Researcher: The target is the guanylate kinase-like domain of human MAGUK p55 subfamily member 2: RKTLVLIGAQGVGRRSLKNKLIMWDPDRYGTTVPYTSRRPKDSEREGQGYSFVSRGEMEADVRAGRYLEHGEYEGNLYGTRIDSIRGVVAAGKVCVLDVNPQAVKVLRTAEFVPYVVFIEAPDFETLRAMNRAALESGISTKQLTEADLRRTVEESSRIQRGYGHYFDLCLVNSNLERTFRELQTAME

The starting nanobody, numbered sequentially like the target, is: QLQLVESGGGLVQAGGSMRLSCAASGSFYILMDGWHRQAPGKQRELVAAIMDDGIFYDDSVKGRFTISRDNTKNTVYLQMNSLKVEDTAVYYCARLVLGRLVEVYWGQGTQVTVSS

Here is the predicted structure of the unmutated complex.
């Protein structure tokens, strides 16, 4: 396997699982740095949080098919370059990606050899309980509305119905620590 | 350039407590901070991690160890309570950053020895 693709609704914990996996075994796992046409903030020149490129360059590269996925937010382009994935794979690491489901078709090649894991939202009551417990224990500082939680559950169902035939593994994230251990076991 | 310096290790009796500190220098986009440990003859293992939206503990230390972060001091802590001989290891702090690459930076390590 050359890529590990985490598919799931916004808010199901894909970013946390990605970061945990890389921190757990950074010799084996890596990921891409996103690209943006936004101008870097002063603090970002020291810390770098993106690969910064001009809008014109980015638009040309999008037209040339060099981006796995891309979007626009507040007048600026954001995206994941395919060459960034190649760089991680060429370094001998599994590239962990938390991308939109549409990107799976692009990745299903001999070059990337994806392992596709669906992170399924639990039911609404379970998700609400998890959010409350995380806030109460100090694990999370972000308070999500009930509307946010319902959107996550609904989106999770839509993704499963539309893209389920691509999934190599499905994990219901009703407990982030257990889900992480299940993911680790699947990657052994 | 990011540097991580651990402190606080040493010798402690079983059942005791110890607090490790990891002072970071440099300004980076931080994805996650963590503590790893490596016992003699074993592979390095992730013990605890902290990020903006969560904390992780290995089952072997859950309930006994607490990771925390003080962003004003750019310092990460590991409070270790109810220590066991099995906790004897070199402890490393690590920081996952989003820079030119996504990279993990490591401290030099600090020895923790738990005697019976």
């Amino acid at each position: 396997r050359k890529t590990l693709v985490l598919i799931g609704a916004q808010g199901v914990g894909r970013r946390s699982l990605k970061n945990k996996l890389i921190m757990w075994d950074p010799d084996r796992y890596g990921t891409t740095v996103p690209y943006t046409s936004r101008r870097p903030k002063d603090s970002e020149r020291e810390g770098q949080g993106y690969s910064f490129v001009s809008r014109g360059e980015m638009e040309a590269d999008v037209r040339a098919g060099r981006y796995l996925e891309h979007g626009e937010y507040e007048g600026n382009l954001y995206g994941t370059r395919i060459d960034s994935i190649r760089g991680v794979v060429a370094a001998g690491k599994v590239c962990v990606l938390d991308v939109n489901p549409q990107a799976v078709k692009v990745l299903r090649t001999a070059e990337f050899v994806p392992y596709v894991v669906f992170i399924e939202a639990p039911d609404f009551e379970t998700l609400r309980a998890m959010n409350r417990a995380a806030l109460e224990s100090g694990i999370s500082t972000k308070q999500l509305t009930e509307a946010d939680l319902r959107r996550t559950v609904e989106e999770s169902s839509r993704i499963q119905r539309g893209y389920g035939h691509y999934f190599d593994l499905c994990l219901v994230n009703s407990n982030l620590e257990r889900t992480f251990r299940e993911l680790q076991t699947a990657m052994e | 350039q990011l540097q991580l310096v651990e402190s606080g290790g040493g010798l402690v009796q079983a059942g005791g407590s110890m607090r490790l500190s990891c002072a970071a220098s440099g300004s980076f986009y931080i994805l996650m901070d963590g503590w790893h440990r490596q016992a003699p003859g074993k592979q390095r293992e992730l013990v605890a991690a902290i990020m903006d939206d969560g904390i992780f503990y290995d089952d072997s230390v859950k309930g006994r160890f607490t990771i925390s972060r003080d962003n004003t001091k750019n310092t990460v802590y590991l409070q270790m309570n109810s220590l066991k001989v099995e906790d004897t290891a070199v402890y490393y702090c690590a920081r996952l950053v989003l820079g030119r690459l996504v990279e993990v930076y490591w401290g030099q390590g600090t020895q923790v020895t738990v005697s019976s």

Modeller: All structures and binding outcomes here are predictions, with no experimental support.

Researcher: Binder M32 rests against the target's helical N19, K20 and M23, while S27 and G99 only graze the target. Does S27E+M32W+G99S make a better or a worse binder?

Modeller: A far worse one is predicted, with no reliable binding pose. Tryptophan may be too bulky against the helix, though any of the three mutations could contribute.

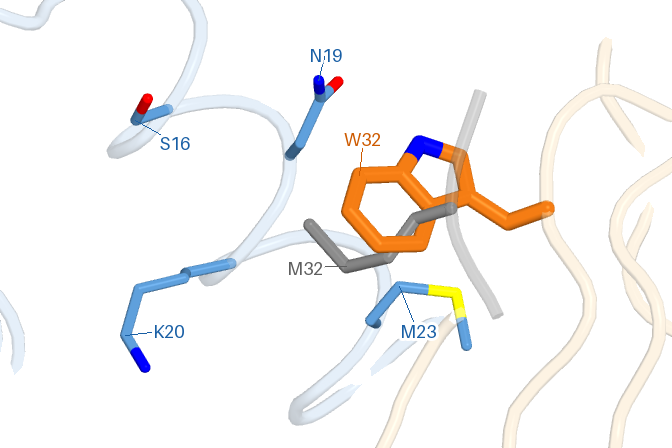
Binder M32W is shown with target S16, N19, K20 and M23, the old side chain in gray, the new in orange and the target's in blue. Throughout, dashed lines are the polar contacts of just the one model drawn; only those that persist from model to model count as bonds in the text.

Researcher: In the binder's CDR2, F56 lies against target K20 and E177. Would F56K compromise the hold?

Modeller: Yes, a weaker hold is expected. The lysine contacts target L176 instead, and the salt bridge to target R15 shifts from binder D53 to D52. A positive charge probably suits the neighbourhood of K20 less than a hydrophobic ring does.

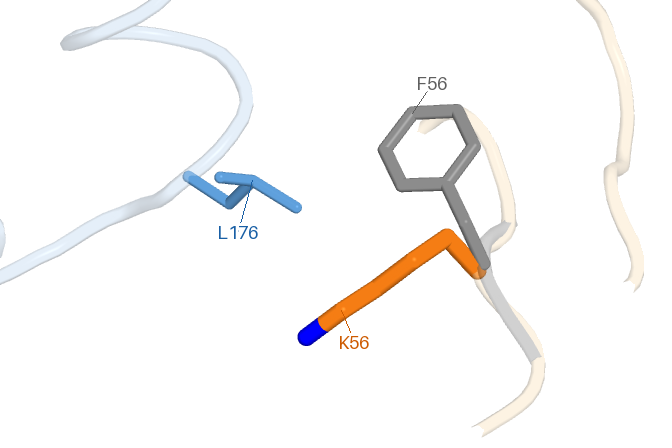
F56K is shown with target L176, the old binder superimposed on the new pose.

Researcher: Binder M32 and F56 both meet target K20, and G54 brushes target I139. Does M32I+G54H+F56V hold on more tightly?

Modeller: Seemingly not; the predicted grip loosens greatly, so we keep the starting design. No trustworthy pose emerges. The β-branched isoleucine and valine may lack their predecessors' reach, but the histidine could also be responsible.

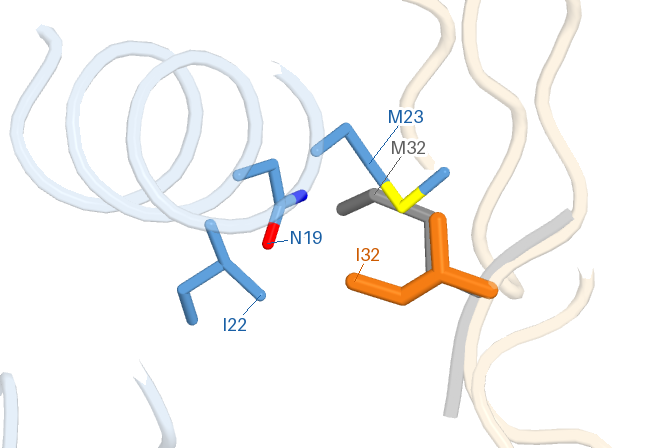
M32I is shown with target N19, I22 and M23, the old binder superimposed on the new pose.

Researcher: Binder F28, G54 and Y57 only skim target G47, I139 and E177, respectively. Is F28G+G54V+Y57R better or worse?

Modeller: It is predicted to be better, and becomes the working design. V54 meets target S16 and forms a backbone-to-backbone hydrogen bond with I139, while R57's backbone bonds to E177. These gains may outweigh the lost salt bridge between binder D53 and target R15, though no single mutation can take the credit.

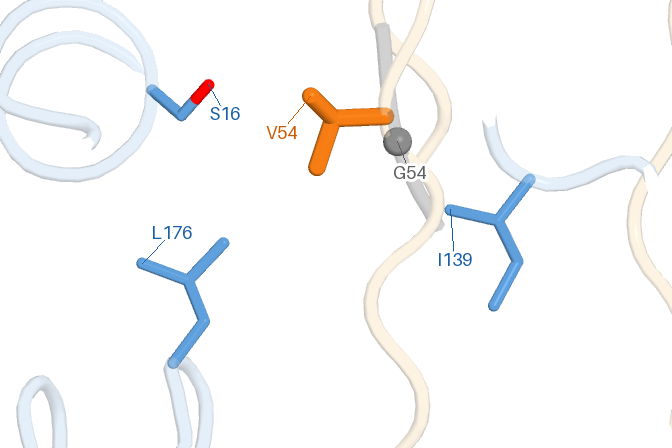
G54V is shown with target S16, I139 and L176.

Researcher: Binder I55 contacts target I139, F56 now spans target S16, K20 and L176, and R57 has that backbone bond. Would I55T+F56M+R57Y weaken the hold?

Modeller: Yes, severely, in the prediction. T55 hydrogen-bonds to the target's G138 and I139 backbone and Y57 leans on I139, but M56 hardly reaches the target. Binder M32 and L46 also lose contacts with the helix, which the new loop bonds apparently cannot offset.

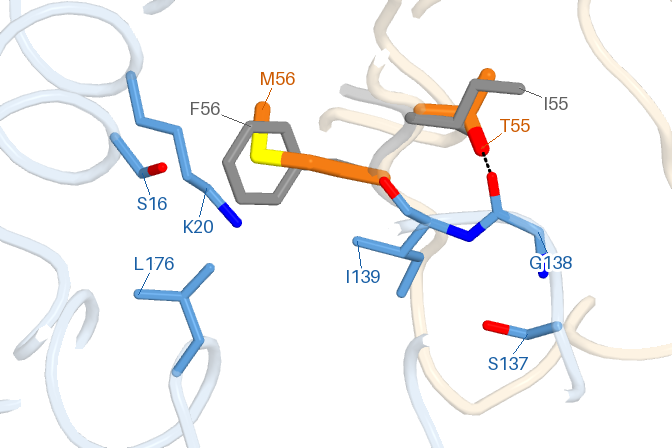
F56M+I55T is shown with target S16, K20, S137, G138, I139 and L176, the old binder superimposed on the new pose.

Researcher: Binder M51 covers target R15, S16 and N19, F56 shares S16, and A94 lightly touches target M23. Does M51E+F56R+A94F grip more tightly?

Modeller: Seemingly not; the modelled grip is far looser, with no dependable pose. Charging two hydrophobic contact positions may be costly, and the new phenylalanine may crowd M23, but these effects cannot be separated.

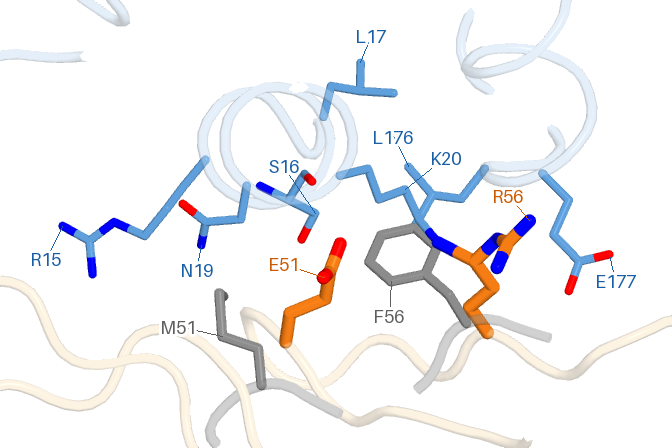
M51E+F56R is shown with target R15, S16, L17, N19, K20, L176 and E177.

Researcher: Binder D53 now makes only marginal contact with target R15, I139 and S140. Does D53W give a better or a worse binder?

Modeller: A slightly better one is predicted, and it becomes the working design. The tryptophan settles against target S140, although binder V54 loses its packing with S16. Its broad ring plausibly offers this loop more surface than aspartate does.

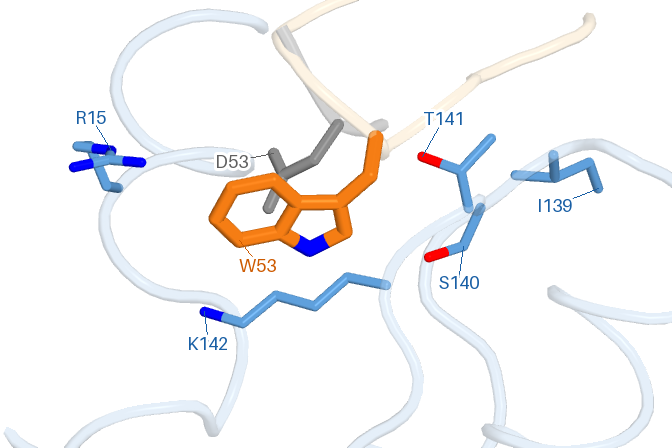
D53W is shown with target R15, I139, S140, T141 and K142.

Researcher: Binder F56 sits against target S16, K20, L176 and E177. Would F56M alone compromise the hold?

Modeller: Unlikely; the predicted hold stays about the same, and the working design keeps F56. Methionine retains the first three contacts, suggesting that this site needs hydrophobic reach more than an aromatic ring.

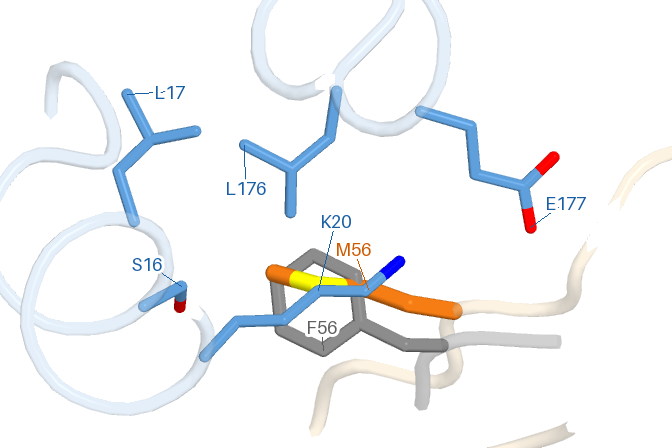
F56M is shown with target S16, L17, K20, L176 and E177.

Researcher: In the binder's CDR1, M32 still lies across target N19, K20 and M23. Does M32H hold on more tightly?

Modeller: Seemingly not; the computed grip loosens drastically, and no convincing pose remains. Here the cause is isolated to one position. Flexible, nonpolar methionine probably fits along the helix in a way that a rigid, more polar ring cannot.

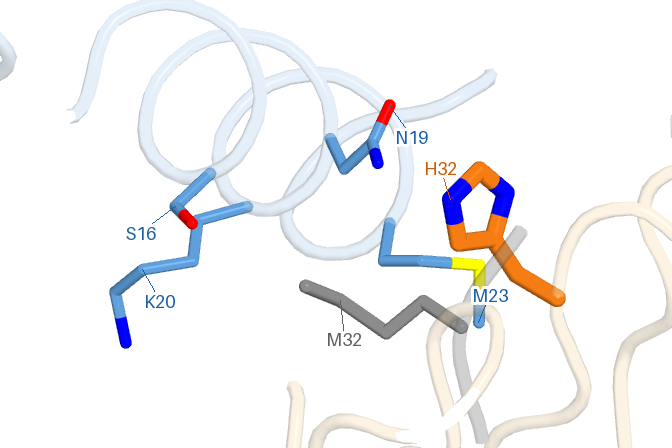
M32H is shown with target S16, N19, K20 and M23.

Researcher: Binder W53 rests on target S140, F56 has those same four partners, and L98 in CDR3 meets target V33, P34 and G49. Is W53G+F56M+L98R better or worse?

Modeller: Better, by prediction, and all three enter the working design. R98 keeps leucine's partners and hydrogen-bonds to the G49 backbone through both its side chain and its backbone. G53 makes little contact, M56 covers target S16, K20 and L176, and binder I55 gains a backbone bond with I139. Since F56M alone is neutral, arginine's bonds or glycine's flexibility may explain the gain.

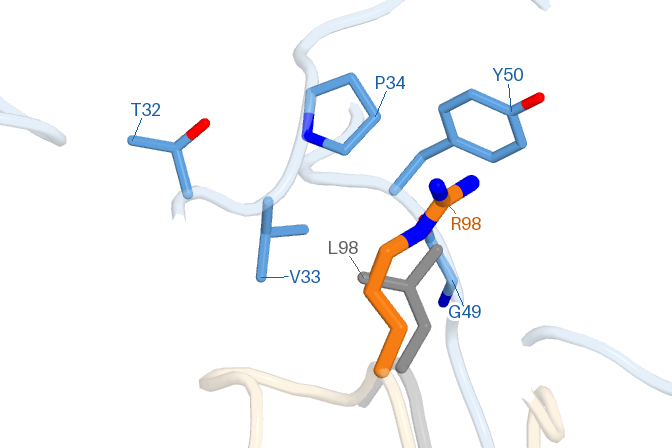
L98R is shown with target T32, V33, P34, G49 and Y50.

Researcher: Binder Y29 contacts target G49, D52 grazes target K142, and L96 nestles against target N19 and I22. Would Y29L+D52W+L96S compromise the hold?

Modeller: Yes, a much weaker hold is expected. None of the new residues makes more than glancing contact, and binder H36, L46 and M51 lose helix contacts, despite new loop bonds elsewhere. Shrinking residues 29 and 96 may remove important packing, though the tryptophan could share the blame.

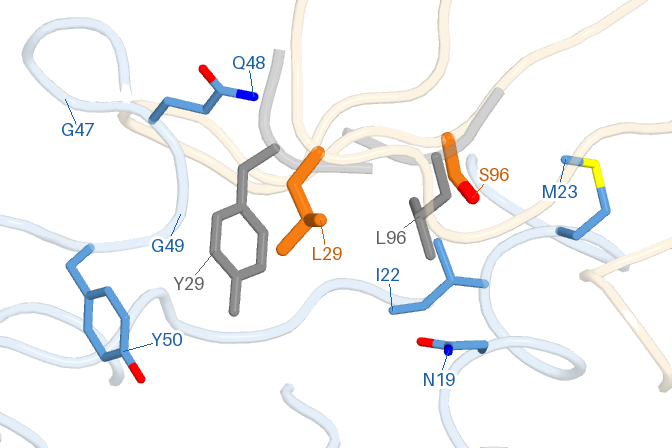
Y29L+L96S is shown with target N19, I22, M23, G47, Q48, G49 and Y50.

Researcher: Binder I55 lies against target I139 and bonds to its backbone. Does I55D grip more tightly?

Modeller: Seemingly not; the predicted grip stays similar, so I55 remains. The aspartate forms backbone bonds with target I139 and S140 and contacts T141, while binder M51 and M56 lose helix contacts. Gains at the loop may simply balance those losses.

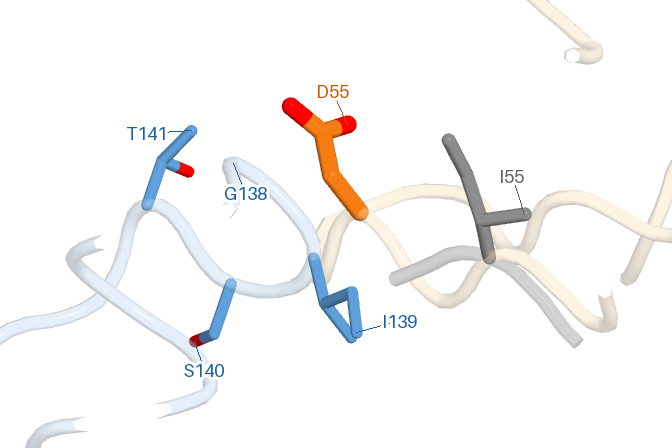
I55D is shown with target G138, I139, S140 and T141, the old binder superimposed on the new pose.

Researcher: Binder G53 just brushes target I139, S140 and T141. Does G53S make a better or a worse binder?

Modeller: Neither; predicted binding is comparable, and G53 stays. The serine gains a backbone bond with T141, while binder H36 loses its hydrogen bond to target M23, perhaps an even trade.

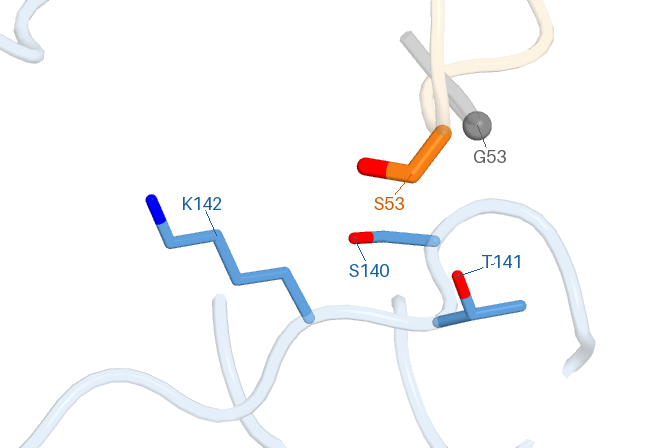
G53S is shown with target S140, T141 and K142.

Researcher: Binder V54 skims target I139 and S140, G99 skims target V33 and G47 to G49, and R100 scarcely reaches V33. Would V54I+G99D+R100P weaken the hold?

Modeller: Yes, the modelled hold weakens. I54 and D99 stay peripheral and P100 meets target G47, but binder H36, L46 and M56 each lose an interaction with the helix. Replacing glycine and adding proline may distort the CDR3 turn, though no mutation is isolated.

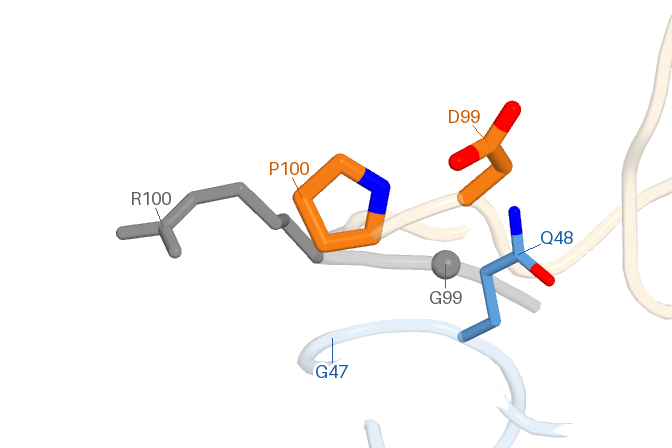
G99D+R100P is shown with target G47 and Q48.

Researcher: Which design ranks highest overall?

Modeller: The working design, carrying F28G+D53G+G54V+F56M+Y57R+L98R relative to the start, is predicted to bind far better than the starting design, with a confidently modelled interface: QLQLVESGGGLVQAGGSMRLSCAASGSGYILMDGWHRQAPGKQRELVAAIMDGVIMRDDSVKGRFTISRDNTKNTVYLQMNSLKVEDTAVYYCARLVRGRLVEVYWGQGTQVTVSS

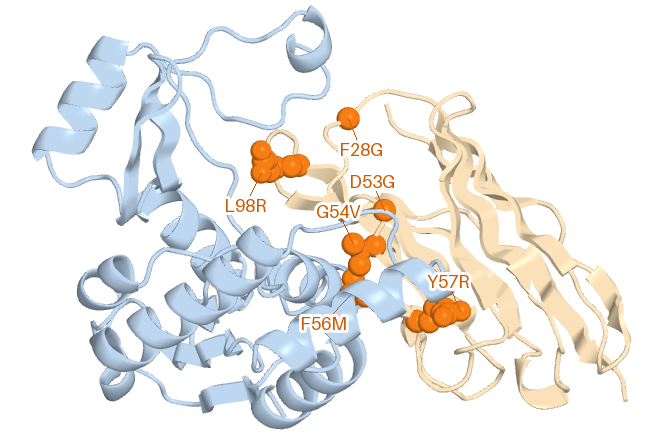
The final complex is shown with the target in pale blue, the binder in pale orange and side chains differing from the start as orange spheres.

Researcher: What does this target want from a binder?

Modeller: The predictions favor hydrophobic cover on the target's helix from R15 to W24, supplied by binder M32, L46, M51, M56 and L96, with a hydrogen bond from H36. Methionine is preferred at 32, and either methionine or phenylalanine serves at 56.

Around that core, the favored design bonds binder I55 to target I139 through their backbones, R57's backbone to target E177, and R98 to target G49, while D59 forms a salt bridge with target R181. Position 98 appears to suit a long side chain that both packs and donates hydrogen bonds. Binder positions 53 and 55 tolerate quite different residues.

The predictions argue against histidine at 32 and lysine at 56. Less certainly, because the mutations come in groups, they disfavor bulky or branched residues at 32, charge at 51, and smaller residues at 29 and 96. Extra loop bonds bring no predicted benefit when helix contacts are given up for them.